# Fitting a minibinder to the late promoter transcription accessory protein

The target, the late promoter transcription accessory protein: MSDGQIAQVLTPDSFSEMVLMRAQTTKESLLETMASVCEEYDIEESKIRKMITPPLLSRLTAECADARLLKGELKSKKIL

The starting design, an 80-residue minibinder: PLRFIIRIFRIMREIAEELMEIRGDRPMSISDKEEIKRVANRYRDNPLVREHLEDLLRAKTYRELYDALKKAIAELEALN

Predicted structure:
């Protein structure tokens, strides 16, 4: 599965790692990098929410402080 | 190409929808605004998307972002 070409299937972990690694080596944003990987591996955008791991989400939504605030708000909503 | 930009907007819409459901009408994080700015700067010279990018930059909440993205995607897809 991971030994093939562009047709290989990505897991949430490998997708997130590839996006983060590519974004570090390019000037492109994380969003542009995600779009490029999705196009390369034929991933539907509707499935992206399942492919995003906590480390990638933290980079997309906030530096560490903002990610902490998002988690607190999520728990508050579930309690209410 | 519009197709890649539309893919970026679809990914942004999915993330905005998730965050809107979690956070409601709260303000966007600084990191999310900076990511939108990076996308806007990258494509600001494309006349087909320029007005849509300005709408994204004006959004203050995840709901406003989601609404702007939904409109942008619908209008850009109609150009196909």
């Amino acid at each position: 599965m991971s030994d093939g070409q562009i047709a290989q299937v990505l897991t949430p972990d490998s997708f997130s790692e590839m996006v983060l690694m590519r974004a570090q080596t390019t000037k492109e944003s994380l969003l542009e990098t995600m779009a490029s990987v999705c196009e390369e591996y034929d991933i539907e955008e509707s499935k992206i929410r399942k492919m995003i791991t906590p480390p990638l989400l933290s980079r997309l939504t906030a530096e560490c402080a903002d990610a902490r605030l998002l988690k607190g708000e999520l728990k508050s909503k579930k309690i209410l | 190409p519009l197709r890649f930009i539309i893919r970026i907007f679809r990914i942004m819409r999915e993330i905005a929808e998730e965050l809107m459901e979690i956070r409601g009408d709260r303000p966007m994080s600084i990191s999310d605004k900076e990511e939108i700015k990076r996308v806007a700067n990258r494509y600001r010279d494309n006349p087909l998307v320029r007005e849509h990018l300005e709408d994204l930059l004006r959004a203050k909440t995840y709901r406003e972002l989601y609404d702007a993205l939904k409109k942008a995607i619908a209008e850009l897809e109609a150009l196909n």

The site was mostly helical, with nonpolar target residues such as Leu31, Met34 and Ala35 bordered by charged Glu32, Glu39, Glu45 and Arg49. The binder's first helix lay across this surface, while a loop and the second helix reached target residues 29–32 and 61–62.

All structures and outcomes here are computed predictions, untested by experiment. At each step, a script changed binder residues in the best design so far, the incumbent.

## Contacts along both helices

Step 1 was Ser29Ala/Ser31Val/Asp32Glu/Glu35Phe. Binder Ser29 and Asp32 had contacted target Thr61, Ser31 had touched target Ala62, and Glu35 had hydrogen-bonded to the backbone of target Leu30 and Leu31. With these changes, predicted binding appeared unaffected, and the incumbent stayed. The binder shifted, setting Phe35 against target Leu31 and Cys64, and Val31 against target Ala65. New nonpolar packing may have offset the lost hydrogen bonds.

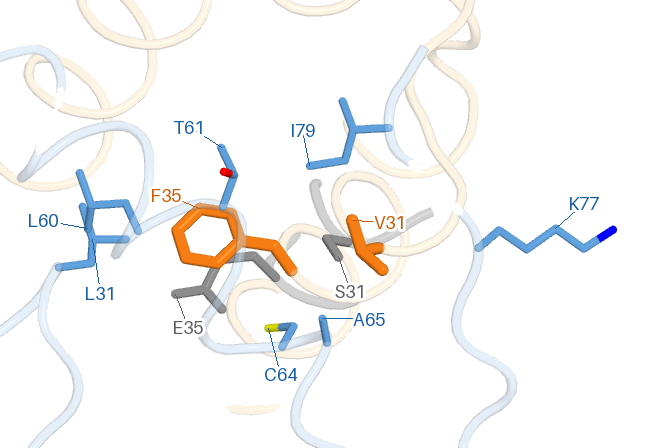
Glu35Phe and Ser31Val near target Leu31, Cys64 and Ala65, with the old binder laid onto the new pose (old side chains gray, new orange, target blue). Dashes in these pictures mark polar contacts in a single prediction; the description keeps to bonds found in a majority of the models.

Step 2, Glu14Gln/Ser29Gly/Ser31Val/Glu35Phe, revisited three of those positions and added Glu14, which had rested on target Arg49. The prediction, in summary: a setback. The binder could not be placed reliably, leaving no contacts to explain the difference from step 1.

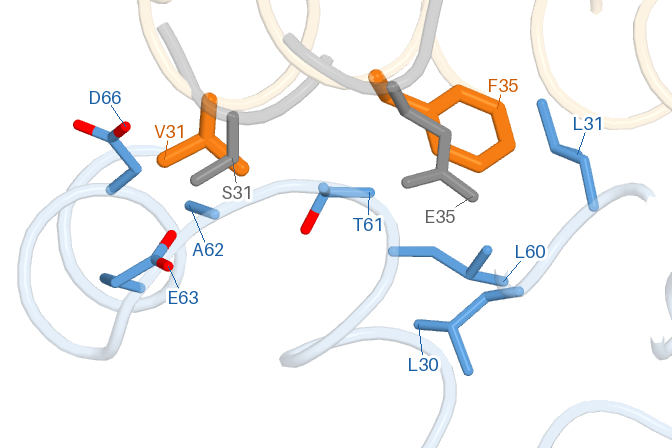
Ser31Val and Glu35Phe laid onto the earlier pose, near target Leu30, Leu31 and Ala62.

Step 3 made the change Glu14Asp/Glu17Arg/Leu19Val/Arg42Leu. Binder Glu14 and Leu19 had touched target Arg49 and Thr61, while Glu17 and Arg42 had formed salt bridges with target Arg49 and Glu32. The computed outcome for binding was a decline, with no dependable pose. Removing both bridges and putting a positive charge near the target's arginine may have contributed.

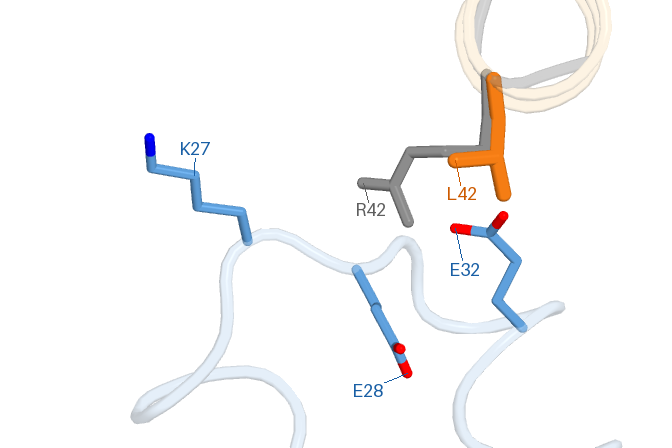
Arg42Leu laid onto the earlier pose, beside target Lys27, Glu28 and Glu32.

Step 4 tried Phe4Asn/Arg7Ile/Leu19Val/Ser31Arg. Binder Phe4 had covered target Ala35, Ser36 and Glu39, Arg7 had paired with target Glu45, and the others had touched target Thr61 and Ala62. Basically, this pushed predicted binding downward. The placement became uncertain, perhaps because an aromatic contact and a charge pair went together.

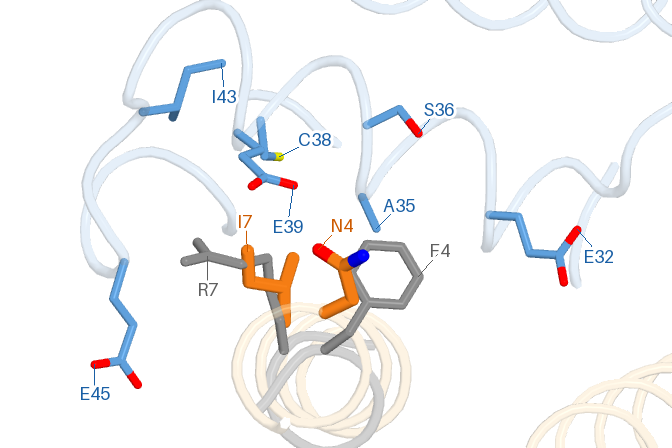
Arg7Ile and Phe4Asn with target Ala35, Ser36, Glu39 and Glu45.

## The first helix and its surroundings

Step 5, Ile22Tyr, changed a first-helix residue with no lasting target contact. With tyrosine present, modelled binding appeared unaffected, so isoleucine stayed. The larger ring found no steady partner either.

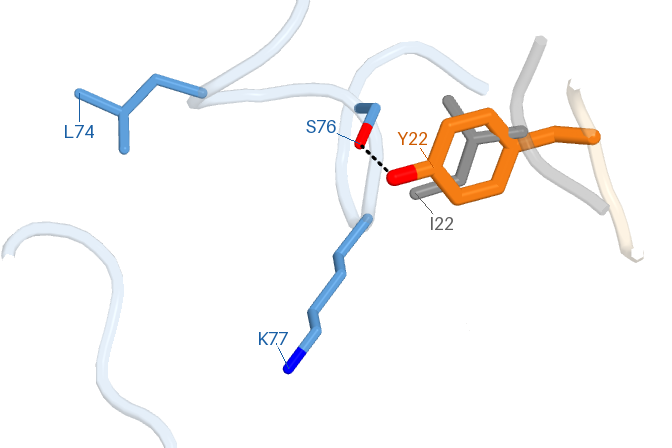
Ile22Tyr with target Leu74, Ser76 and Lys77.

Step 6, Arg7Phe/Glu35Arg, replaced the binder's salt bridge partner for target Glu45 and its hydrogen bond partner for target Leu30 and Leu31. In summary, it was a predicted setback, and no trustworthy pose emerged. Phenylalanine cannot form a salt bridge, and an arginine side chain cannot accept hydrogen bonds from backbone amides. Either loss could have mattered.

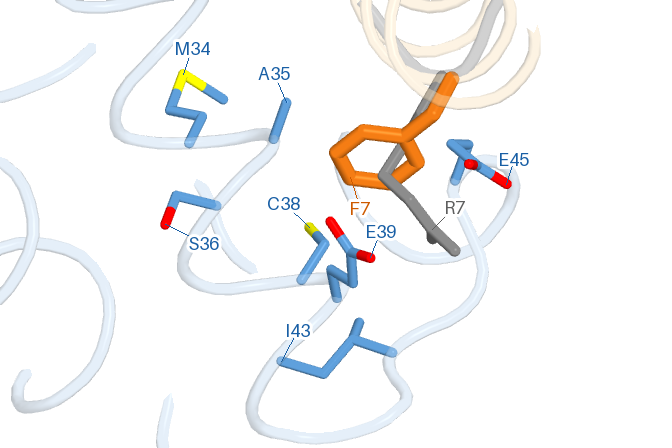
Arg7Phe laid onto the earlier pose, near target Ala35, Glu39 and Glu45.

Step 7 made the change Ile11Leu, where isoleucine had nestled against target Met34, Ala35 and Glu45. Expected binding came out about the same, and the change was dropped. Leucine kept those neighbors and also reached target Cys38 and Ile48, suggesting that the patch accepted either aliphatic shape.

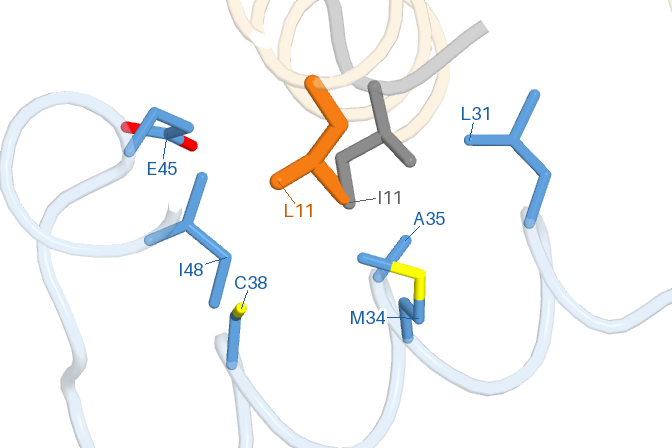
Ile11Leu among target Met34, Ala35, Cys38, Glu45 and Ile48.

Step 8 was Phe4Asn alone, removing the ring that lay over target Ala35, Ser36 and Glu39. Basically, it sent predicted binding downward, leaving no reliable pose. Alanine and serine leave a shallow surface on a helix, which a broad ring probably covered better than a small polar amide could.

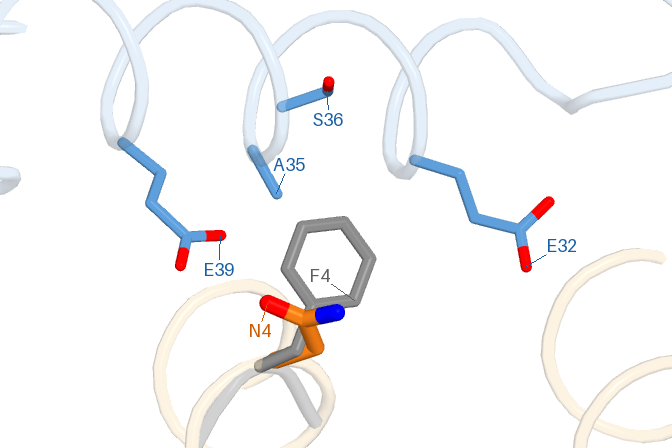
Phe4Asn laid onto the earlier pose, facing target Glu32, Ala35, Ser36 and Glu39.

## Around target Leu60 and the neighboring helices

Step 9, Ser31Gly, removed a side chain near the start of the second helix that had touched target Ala62. With glycine present, predicted binding appeared enhanced, and this became the incumbent. Gly31 only grazed target Leu60, Thr61 and Ala62. Those contacts hardly explain the gain, though losing the side chain may have let the backbones approach more closely.

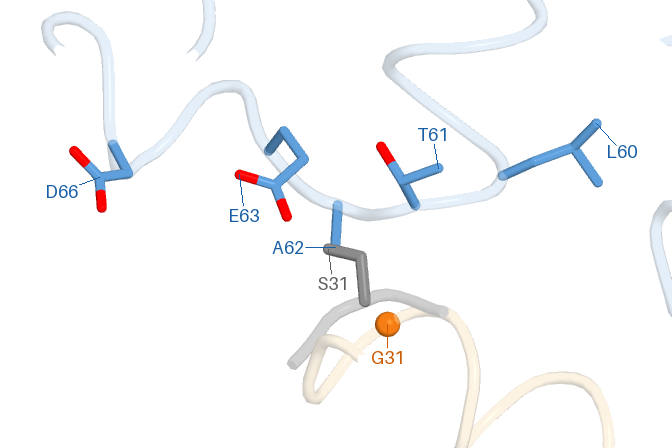
Ser31Gly beside target Leu60, Thr61 and Ala62.

Step 10 was Glu18Trp/Asp32Ser. Binder Glu18 had formed a salt bridge with target Arg49, and Asp32 had leaned on target Thr61. The prediction, in summary: a large improvement, and both changes were kept. Trp18 spread over target Arg49, Ile52 and Leu57, while Ser32 hydrogen-bonded to the backbone of target Leu60 through its own backbone and side chain. The added nonpolar cover, the hydrogen bonds or both could have been responsible.

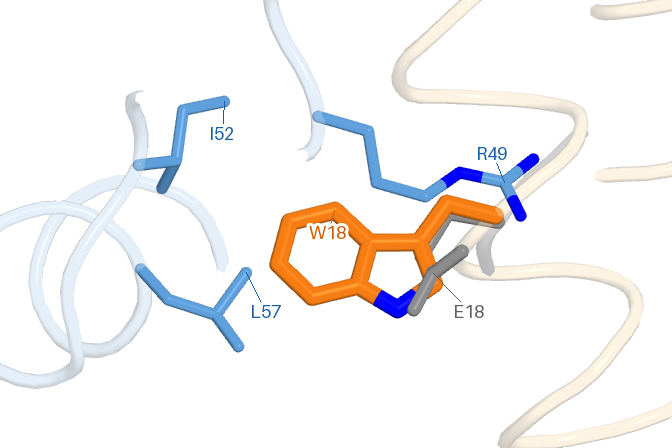
Glu18Trp with target Arg49, Ile52 and Leu57.

Step 11 made the change Ile15Val, trimming a side chain that sat against target Met34 and Ile52. The modelled outcome for binding was essentially no change, so the incumbent stayed. Valine only brushed those residues and target Leu60, suggesting that the extra carbon was dispensable.

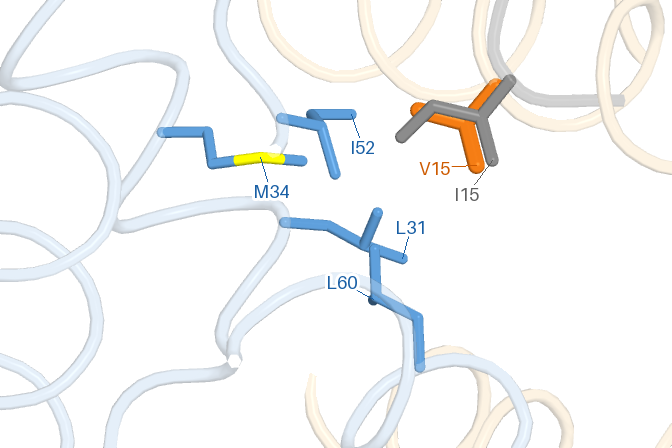
Ile15Val among target Leu31, Met34, Ile52 and Leu60.

Step 12 tried Phe4Ile/Arg38Phe. Binder Phe4 had lain on target Ala35 and Ser36, and Arg38 on target Ser29. Basically, the pair pushed computed binding downward. Phe38 still met target Ser29, but Ile4 made only glancing contact with target Ala35 and Glu39. Losing the ring at position 4 seemed the likelier cause, given step 8, though neither change was isolated.

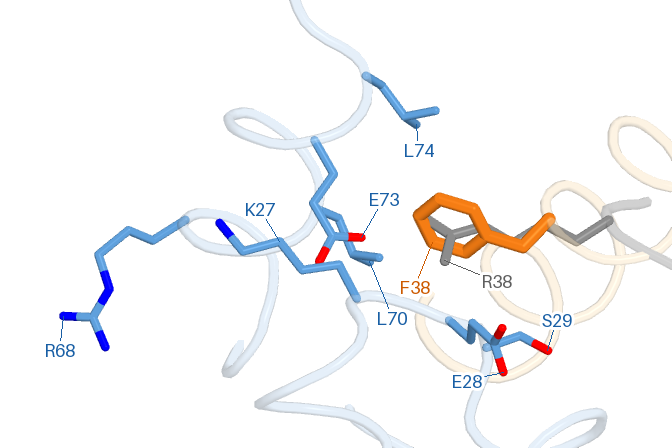
Arg38Phe near target Lys27, Glu28 and Ser29.

Step 13 combined Ile8Leu/Ile15Val/Trp18Glu/Ile30Glu. Binder Ile8 had touched target Glu32, Ile15 and Trp18 had both met target Ile52, and Ile30 had rested on target Glu63 and Ala65. With these changes, predicted binding appeared enhanced, giving a new incumbent.

Leu8 and Val15 both reached target Leu31, Glu18 regained its salt bridge to target Arg49, and Glu30 made a backbone-to-backbone hydrogen bond with target Ala62. No single change could be credited, but the tryptophan was evidently dispensable in this combination.

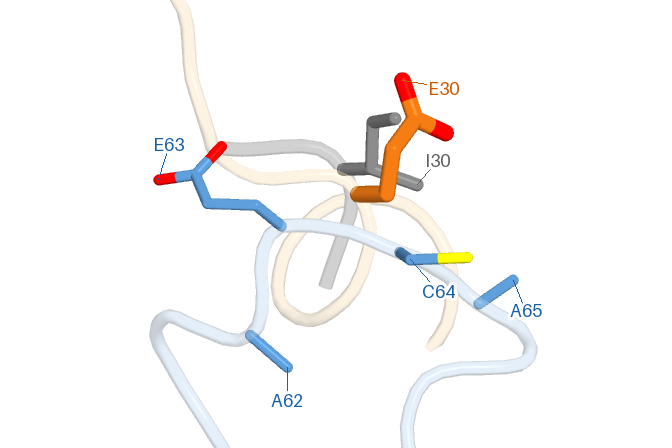
Ile30Glu beside target Ala62, Glu63, Cys64 and Ala65.

## The charged rim and the target's loops

Step 14, Arg7Tyr, replaced the arginine that touched target Glu39 and paired with target Glu45. In summary, it was a neutral change for predicted binding and was not kept. The binder shifted, with Tyr7 lying against target residues including Ala35, Cys38 and Ile48 and hydrogen-bonding to the backbone of target Ile43. Binder Arg10 took over the salt bridge, which may have helped compensate.

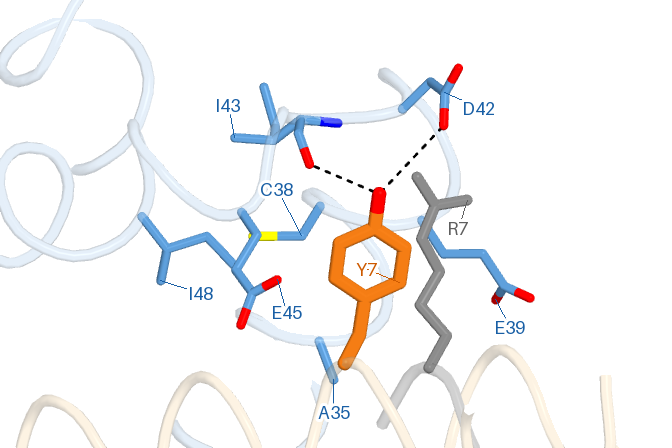
Arg7Tyr among target Cys38, Glu39, Ile43 and Glu45.

Step 15 made the change Arg3Glu/Phe4Lys/Gly31Val/Glu35Phe. Binder Arg3 had paired with target Glu39, and Phe4 had covered the patch around target Ala35. Gly31 had hydrogen-bonded to target Ala62, and Glu35 to target Ser29 and Leu30. The predicted outcome for binding was a steep decline. In a shifted pose, Glu3 and Lys4 had no steady partners, while Val31 and Phe35 touched the target without the old hydrogen bonds. Both helices had probably lost their footing.

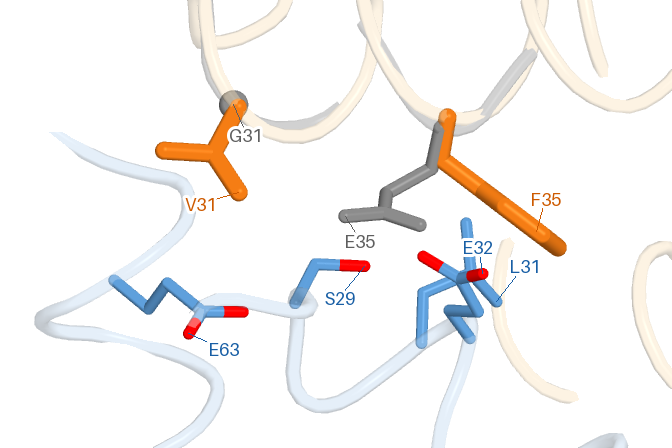
Glu35Phe and Gly31Val near target Ser29, Leu31, Glu32 and Glu63, with the old binder laid onto the new pose.

Step 16 was Arg23Lys/Ser29Ala. Binder Arg23 had formed a salt bridge with target Glu63, and binder Ser29 had hydrogen-bonded to the backbone of target Leu60 and Ala62. Basically, this moved expected binding nowhere, and the incumbent stayed. Both new residues touched target Thr61 but lost those polar links, which were perhaps redundant beside the second helix's hydrogen bonds.

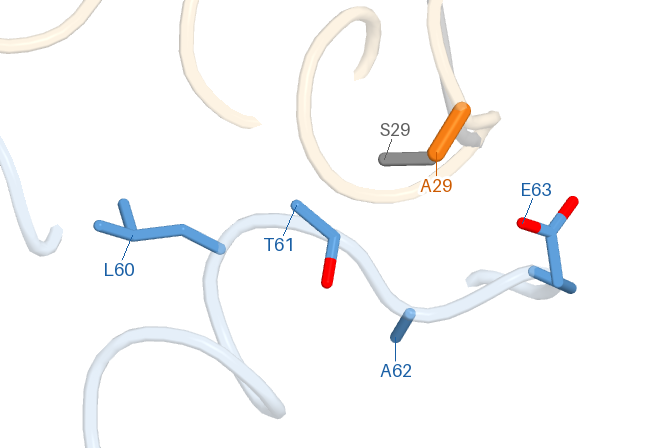
Ser29Ala beside target Leu60, Thr61, Ala62 and Glu63.

Step 17 was Glu35Phe alone. The glutamate had hydrogen-bonded to target Ser29 and the backbone of target Leu30 while lying against target Leu31. With phenylalanine present, predicted binding appeared greatly diminished, and the binder had no convincing placement. The carboxylate probably capped the exposed amides at the start of the target's helix, which a ring cannot do. Step 1 had tolerated the same change, but in an earlier design, with other changes and a shifted pose.

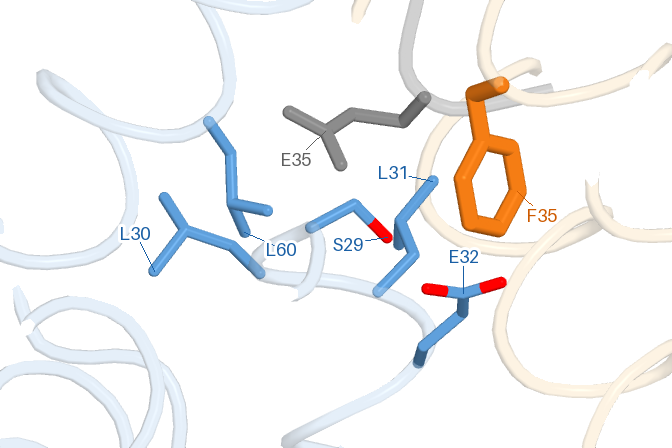
Glu35Phe with target Ser29, Leu30, Leu31 and Glu32.

Step 18 tried Glu17Leu/Glu34Arg/Arg38Ile/Val49Ala. Binder Glu17 had paired with target Arg49, and Arg38 had touched target Ser29. Binder Glu34 and the third helix's Val49 had no regular target partners. The prediction, in summary: an improvement, and all four were kept. Leu17 and Ile38 still touched the same neighbors, without the salt bridge at position 17. Arg34 skimmed target Ala65, Ala49 stayed out of contact, and binder Ile11 regained target Met34. These modest differences did not clearly explain the gain.

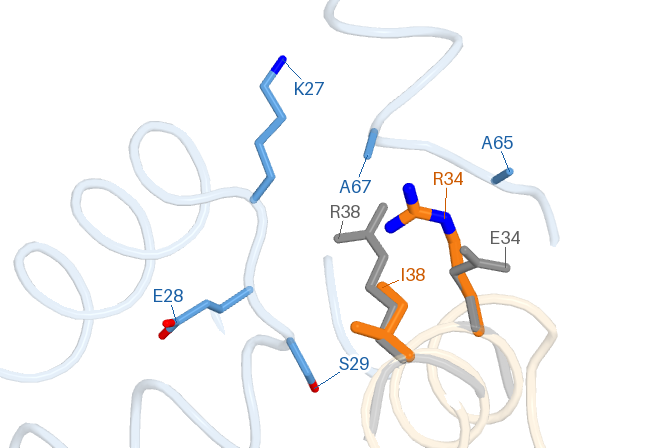
Arg38Ile and Glu34Arg near target Glu28, Ser29 and Ala65.

## The whole interface

Step 18 gave the best design overall, predicted to bind far better than the start: PLRFIIRLFRIMREVALELMEIRGDRPMSEGSKREIKIVANRYRDNPLAREHLEDLLRAKTYRELYDALKKAIAELEALN

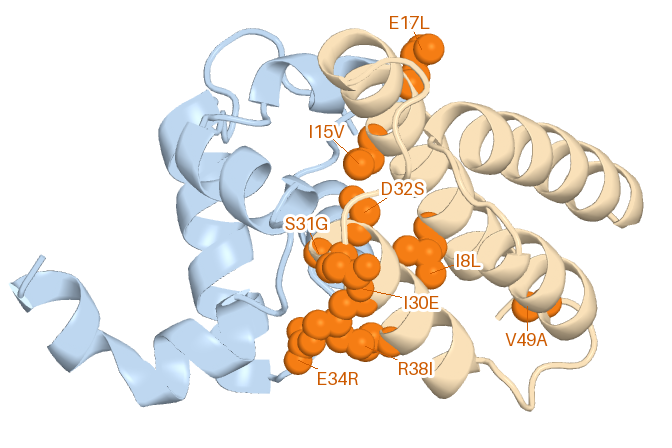
The final complex, with the target pale blue, the binder pale orange and side chains that differ from the start as orange spheres.

The predictions favored a second helix that meets the target's backbone closely. Binder Glu35 supplied hydrogen bond acceptors at target Ser29 and Leu30, while binder positions 30–32 bonded backbone to backbone with target Leu60 and Ala62. Small residues suited positions 31 and 32, though only Gly31 helped in isolation, as Ser32 was never tried alone.

On the first helix, they favored an aromatic ring at position 4 over target Ala35 and Ser36, and aliphatic side chains at 8, 11 and 15 around target Leu31 and Met34, with some freedom of shape. At the rim, the best design kept Arg7 opposite target Glu45, Arg42 opposite target Glu32, and Glu18 and Glu21 opposite target Arg49, although several individual salt bridges were replaceable.

The clearest things to avoid, by these predictions, were a small polar residue at binder position 4 and a nonpolar ring in place of Glu35. Adding bulk at position 31 or removing several charge pairs together also looked risky, though that evidence came only from combined changes.